Minibinder design against a TonB C-terminal domain-containing protein

The target is a TonB C-terminal domain-containing protein from Paraferrimonas haliotis.

Target sequence: MDGIKTKAPYYKGLLALLATVFISGCESTPKPNELEDNYPDVTIAPALLAQKDFQRVVRHPPRYPRAMAESGTMGCASVELVLSPDYRLLQLRVIEQSTPEFGQAAYDSVRRWHWGSVTEGLLSETTKTVTRMNFCLEDGSGRCPQAISDNCPGSDVLNSIGYKIRG

Starting binder: DILAKLKDKDGDITYIQAYKDDDDGYFISSSEDIDGDEYEIELKDDDVELYDILRRRFNFSEERFRFLR

Co-folded model of the target and the binder:
Amino acid sequence: MDGIKTKAPYYKGLLALLATVFISGCESTPKPNELEDNYPDVTIAPALLAQKDFQRVVRHPPRYPRAMAESGTMGCASVELVLSPDYRLLQLRVIEQSTPEFGQAAYDSVRRWHWGSVTEGLLSETTKTVTRMNFCLEDGSGRCPQAISDNCPGSDVLNSIGYKIRG
Amino acid sequence: DILAKLKDKDGDITYIQAYKDDDDGYFISSSEDIDGDEYEIELKDDDVELYDILRRRFNFSEERFRFLR
Repeated sequence: MDGIKTKAPYYKGLLALLATVFISGCESTPKPNELEDNYPDVTIAPALLAQKDFQRVVRHPPRYPRAMAESGTMGCASVELVLSPDYRLLQLRVIEQSTPEFGQAAYDSVRRWHWGSVTEGLLSETTKTVTRMNFCLEDGSGRCPQAISDNCPGSDVLNSIGYKIRG
Repeated sequence: DILAKLKDKDGDITYIQAYKDDDDGYFISSSEDIDGDEYEIELKDDDVELYDILRRRFNFSEERFRFLR
């Protein structure tokens, strides 16, 4: 009985087709800084996400990386987004990071943004923009986020202001 | 992790993420400088520690809080 050895000889072509379709690299997300820019000709729209209508994006703050908080390290990272007109995130690249931890935190933050409340039709074409993320430890002096001196590109800024609360 | 929703006077919403330090206290991450007079806060009613932190460390008045069941 072949119920074990070879179930369906005609499946050779179908198995090959299924294997081809099933093995899609598009589902896995590379680590930050490993992505090639697949949209090199798309012009950057500066300050896009600072515009009033785009403030409806639900932007969870980047999580302050624990190792950086423990060492007292502050810094920044910049991520470049490529968006379709219907707000699908087509590409996400960390283009600058003062430490790898900040780059990863920025990358992970943007991937969790929700665009469902943004008005339809604001983008007529695929659009590229850059968000700078500042990671600043607030000690009660009001120094954040201005205390960050690192140079990361992007005029649209999202802060991760970290507060350590002693028990 | 503990999450609180902040709503400003214009109705714009942001979030606080709070997570425990390894052995003592909390780390709180916010996209905005936290000012108790600028926000209304939604919390679960069993998030007593975050409520205490927000009241004492950031001076939020009791009337700013809405508790979710």

Nothing here was measured in a lab; all structures and binding effects are computed predictions.

1. E32G was predicted to be neutral. Glu32, in a binder loop, only grazed the target's Ile161 and Tyr163, and glycine did the same, so the side chain was probably contributing little. A few contacts appeared elsewhere, including binder Tyr15 against target Pro61, but the starting design remained the baseline.

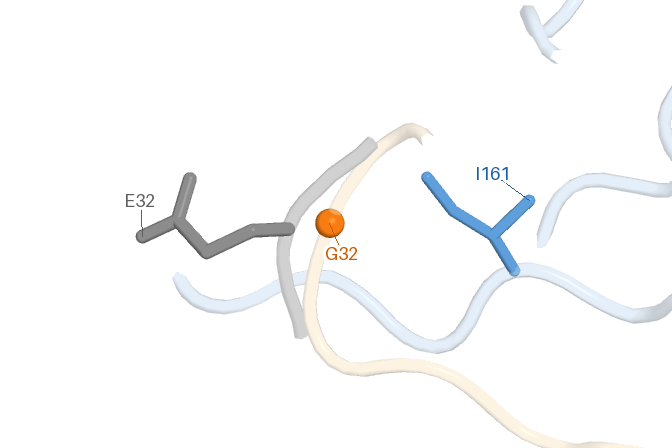
E32G near target Ile161, with the old side chain in gray, the new one in orange and target residues in blue, as in all the close-ups. Here and below, any dashes link polar atoms that lie close in one sampled model; some don't hold up in repeat predictions, and the text doesn't count them.

2. S30Q was predicted to weaken binding. Ser30, in the binder's third strand, made a backbone-to-backbone hydrogen bond with target Ile161. The glutamine variant could not be placed reliably on the target. Glutamine has the same backbone groups, so its longer side chain may have interfered with the strand pairing.

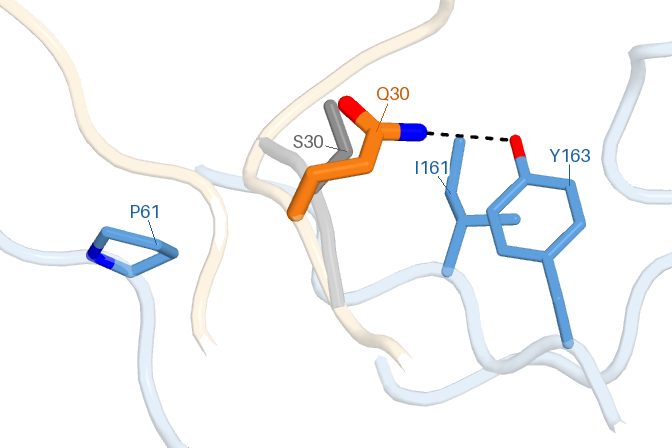
S30Q with target Pro61, Ile161 and Tyr163.

3. With D21L, predicted affinity rose. Asp21, in the binder's second strand, had formed a salt bridge with target Lys164, whereas leucine only brushed Arg66, Glu70 and Lys164. Those contacts alone don't explain the gain. Possibly the salt bridge was worth less than the cost of holding an acid near the target's Glu70. D21L became the baseline.

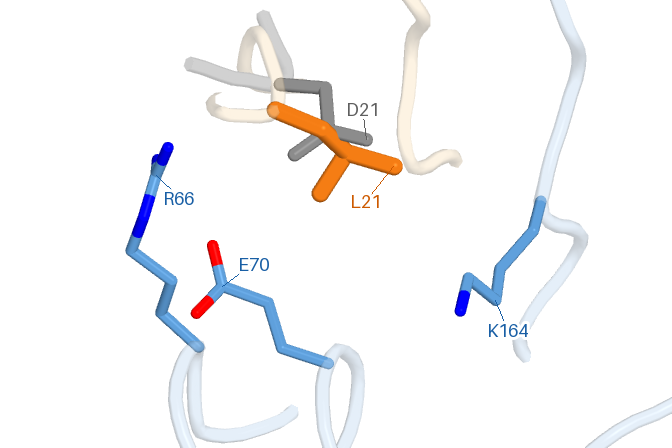
D21L with target Arg66, Glu70 and Lys164.

4. S30K was predicted to be deleterious. The baseline paired the backbone of binder Ser30 with target Ile161, but lysine left the binding mode uncertain. Since both a neutral and a charged long side chain had fared worse than serine, limited room seemed a likelier cause than charge.

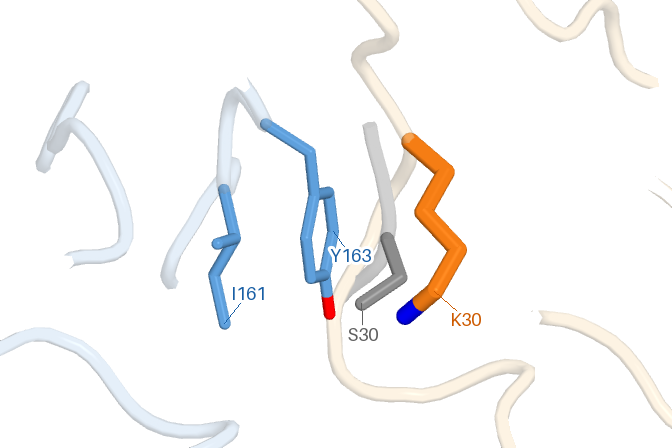
S30K with target Ile161 and Tyr163.

5. L21K was predicted to destabilize the complex severely. Binder Leu21 had rested lightly against target Arg66, Glu70 and Lys164, and with lysine no dependable arrangement emerged. Repulsion from Arg66 and Lys164 is a plausible reason. As leucine had also beaten aspartate, this mixed-charge patch seemed to prefer an uncharged partner.

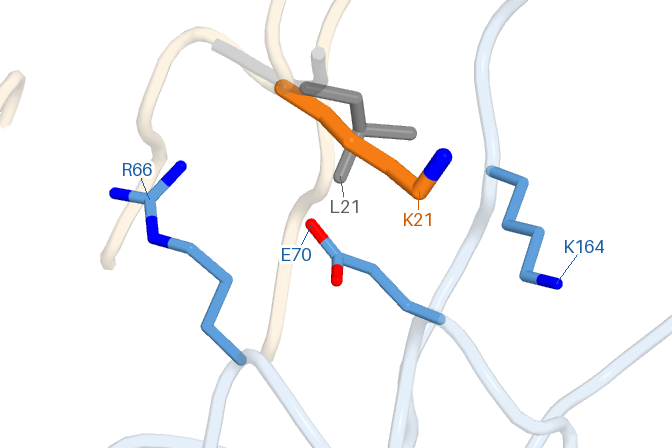
L21K with target Arg66, Glu70 and Lys164.

6. Q17E left predicted affinity essentially unchanged. Gln17, in the binder's second strand, hydrogen-bonded to the backbone of target Pro61. Glutamate instead lay against Arg63 and formed salt bridges with Arg63 and Arg112. Elsewhere, binder Ile28 gained contact with target Tyr163, while binder Asp33 lost its hydrogen bond to it. Salt bridges often bring little net benefit because the charges must shed water, which may have been the case here. The baseline kept Gln17.

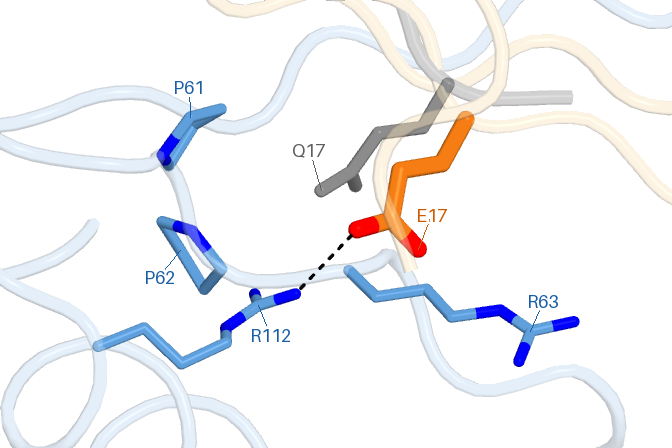
Q17E with target Pro61, Pro62, Arg63 and Arg112.

7. For I28Y, the prediction was weaker binding. Ile28, in the binder's third strand, paired its backbone with target Tyr163 and set its side chain against Ile165. The tyrosine variant gave no trustworthy model of the complex. Its polar hydroxyl may have been poorly suited to this hydrophobic surface.

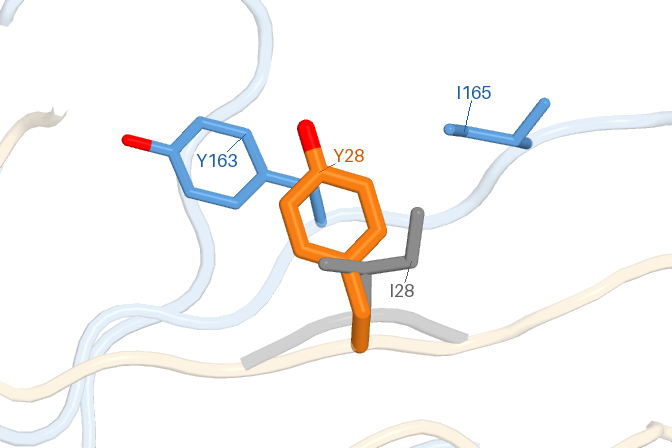
I28Y with target Tyr163 and Ile165.

8. Y26D was predicted to be strongly deleterious. Tyr26, also in the binder's third strand, made a backbone hydrogen bond with target Ile165, and with aspartate the binder had no well-defined position. Aspartate favors strands much less than tyrosine does, so it may have loosened the pairing. It also added charge right after the binder's acidic run from Asp21 to Asp24.

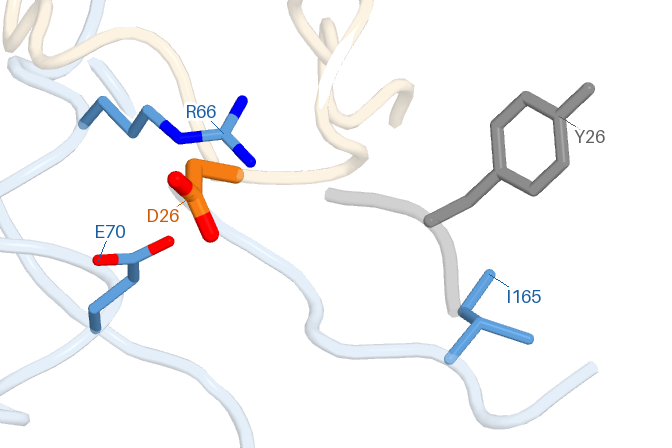
Y26D laid onto the earlier design's pose, with target Arg66, Glu70 and Ile165.

9. Predicted affinity fell sharply with Y26H. Here too, a design with binder Tyr26 paired to target Ile165 gave way to one that could not be placed with confidence. A smaller, more polar ring was apparently no substitute. Tyrosine may support the binder's own sheet, but its backbone contact with the target doesn't explain so large an effect.

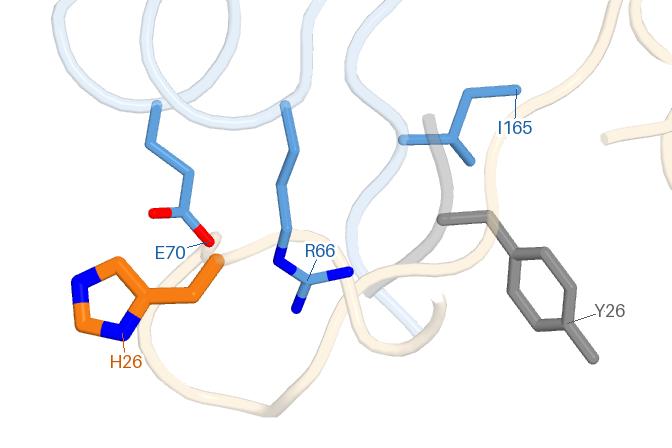
Y26H laid onto the earlier design's pose, with target Arg66, Glu70 and Ile165.

10. I28F came out neutral in the prediction. Phenylalanine kept isoleucine's backbone bond to target Tyr163 and its contact with Ile165, and it also leaned on Tyr163. Other contacts shifted, with binder Arg57 gaining a salt bridge to target Glu138 and binder Asp33 losing its hydrogen bond to Tyr163. A ring evidently fitted, which pointed to the hydroxyl as the trouble with I28Y. The baseline kept Ile28.

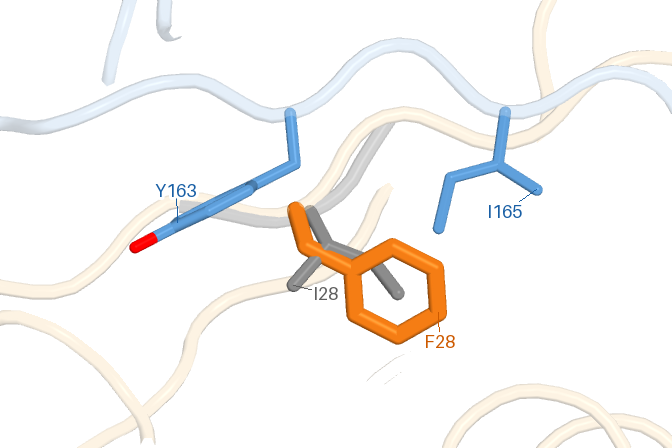
I28F with target Tyr163 and Ile165.

11. I28M was predicted neither to strengthen nor to weaken binding. Methionine preserved the backbone bond to target Tyr163, while its side chain rested on Tyr163 in place of Ile165. Nonpolar side chains of quite different shapes thus appeared interchangeable at this position, and the baseline did not change.

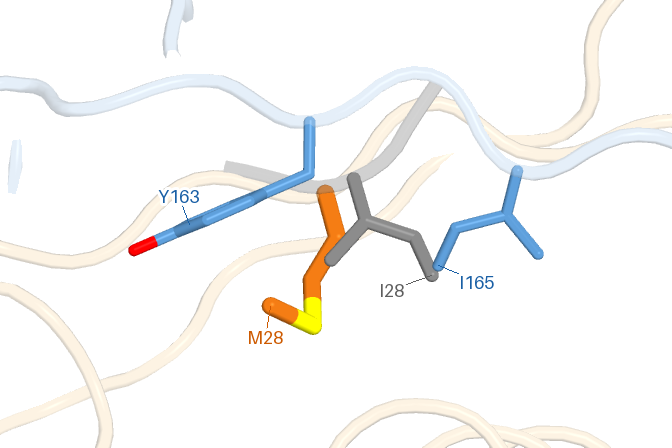
I28M with target Tyr163 and Ile165.

12. I28D was predicted to weaken binding greatly. Where binder Ile28 had paired with target Tyr163 and covered Ile165, aspartate yielded no reliable complex. A carboxylate is costly to bury against hydrophobic residues, and that fitted the series: isoleucine, phenylalanine and methionine were comparable, tyrosine was worse, and aspartate was much worse.

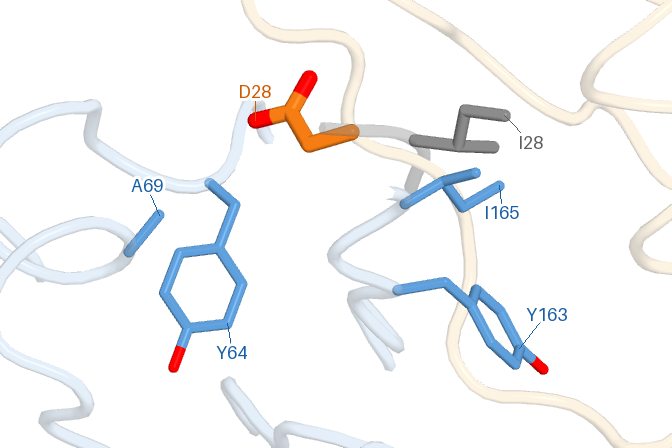
I28D laid onto the earlier design's pose, with target Tyr64, Ala69, Tyr163 and Ile165.

13. S29K brought a large drop in predicted affinity. Ser29, in the binder's third strand, lay close to target Tyr64, Ser160, Ile161 and Gly162 while touching them only lightly. With lysine, the binder's placement became uncertain. A long, charged side chain probably could not do serine's job so close to the target's backbone.

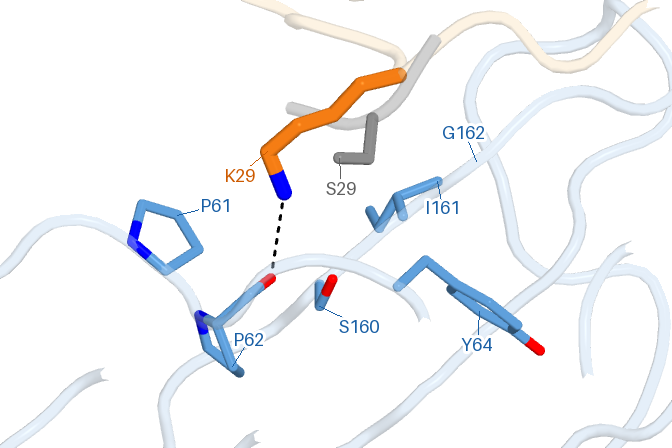
S29K with target Pro61, Pro62, Tyr64, Ser160, Ile161 and Gly162.

14. Q17Y was predicted to stabilize the complex. In place of glutamine's hydrogen bond to the backbone of target Pro61, tyrosine lay across Pro61, Pro62 and Arg63. Aromatic rings sit well on prolines and along arginine side chains, which may be why tyrosine helped where glutamate had not. Binder Leu21 and Asp22 also gained contacts with target Glu70, as did binder Phe58 with Ile165. The baseline now carried D21L/Q17Y.

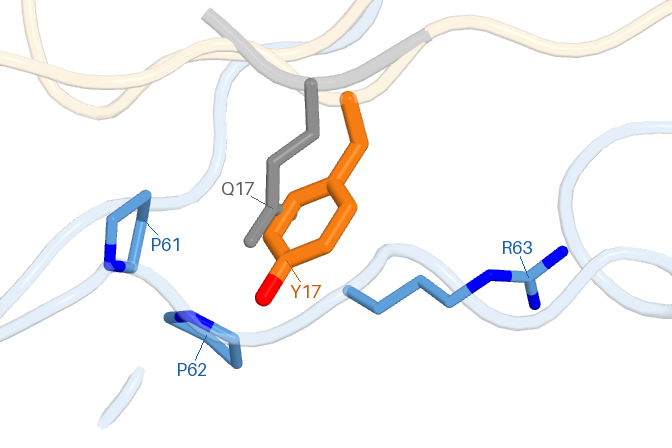
Q17Y with target Pro61, Pro62 and Arg63.

15. S29A was predicted to destabilize the complex markedly. Alanine made the same faint contacts as serine with target Tyr64, Ser160, Ile161 and Gly162. Farther off, binder Leu21 lost contact with target Glu70 and Phe58 with Ile165, while binder Asp1 gained contact with Arg63. The local contacts don't account for the drop. Since both lysine and alanine fared badly, serine's hydroxyl may matter: in the starting model, Ser29 had hydrogen-bonded to target Ser160 and the backbone of Pro62.

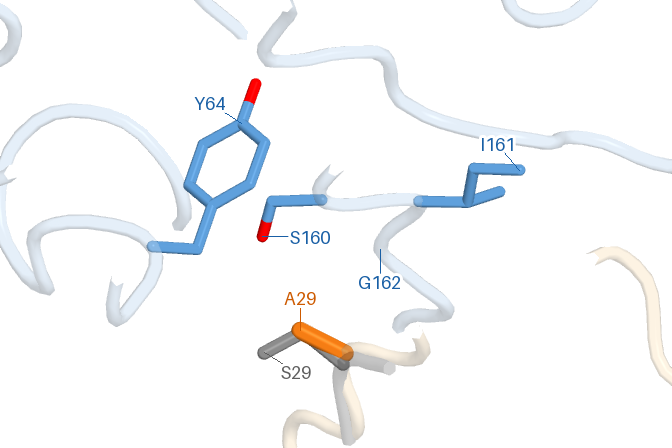
S29A with target Tyr64, Ser160, Ile161 and Gly162.

16. D33P was predicted to be beneficial. Asp33, in the binder loop after the third strand, had only skimmed target Ile161 and Tyr163, whereas proline settled against Ile161. Trading a charge for a nonpolar ring plausibly suited that surface, and proline may also have stiffened the loop. Binder Tyr17 gained a hydrogen bond to target Arg112, Ser31 a contact with Pro61, and Arg57 a salt bridge with Glu138. This swap was kept.

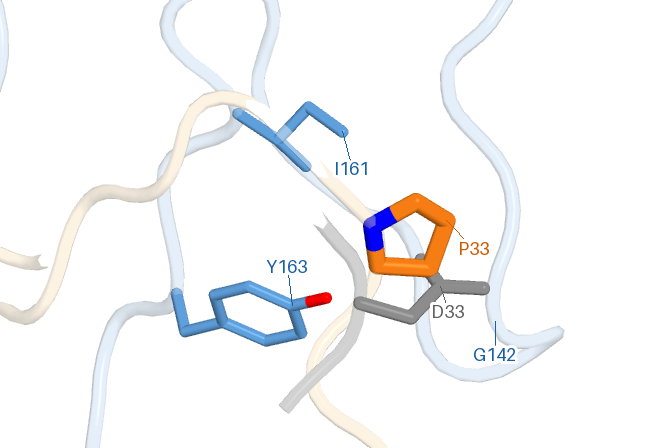
D33P with target Gly142, Ile161 and Tyr163.

The best design overall was Q17Y/D21L/D33P. It was predicted to bind far better than the starting design, and its interface was modelled with confidence.

Final binder: DILAKLKDKDGDITYIYAYKLDDDGYFISSSEPIDGDEYEIELKDDDVELYDILRRRFNFSEERFRFLR

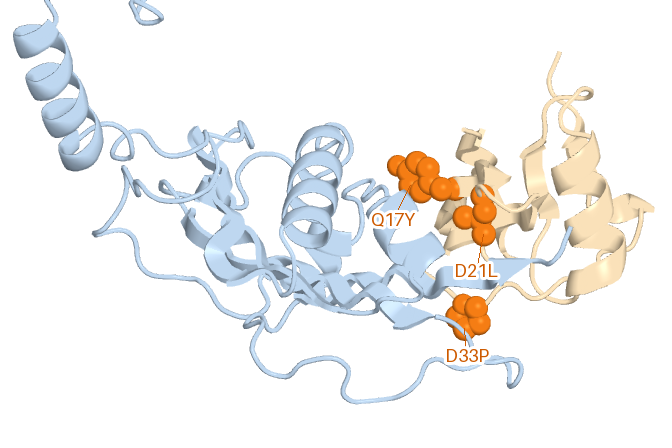
The whole final complex, with the target in pale blue, the binder in pale orange and the side chains that differ from the start as orange spheres.

The predictions favor a binder that pairs a strand with the target's Ile161 to Ile165 segment. Binder Tyr26, Ile28 and Ser30 supplied the backbone hydrogen bonds, and their side chains mattered too. The preferred residues were tyrosine at 26, a nonpolar residue at 28 (isoleucine, phenylalanine or methionine), and serine at 29 and 30. Binder Phe27, never varied, sat among target Tyr64, Ala69, Leu137 and Gly162 to Lys164, while binder Ile34, Ile53 and Phe58 covered target Tyr163 and Ile165.

Beside that strand, the models favor aromatic cover for the target's stretch from Val58 to Arg66, provided by binder Tyr15, Tyr17 and Tyr19, of which only position 17 was tested. They also favor leucine at 21, near the target's mixed charges, and proline at 33, against target Ile161. The swaps they disfavor are a charge at 21, aspartate or histidine at 26, tyrosine or aspartate at 28, lysine or alanine at 29, and long side chains at 30. Salt bridges alone were a poor guide: adding them at 17 brought no predicted gain, and the swap that removed one at 21 raised predicted affinity.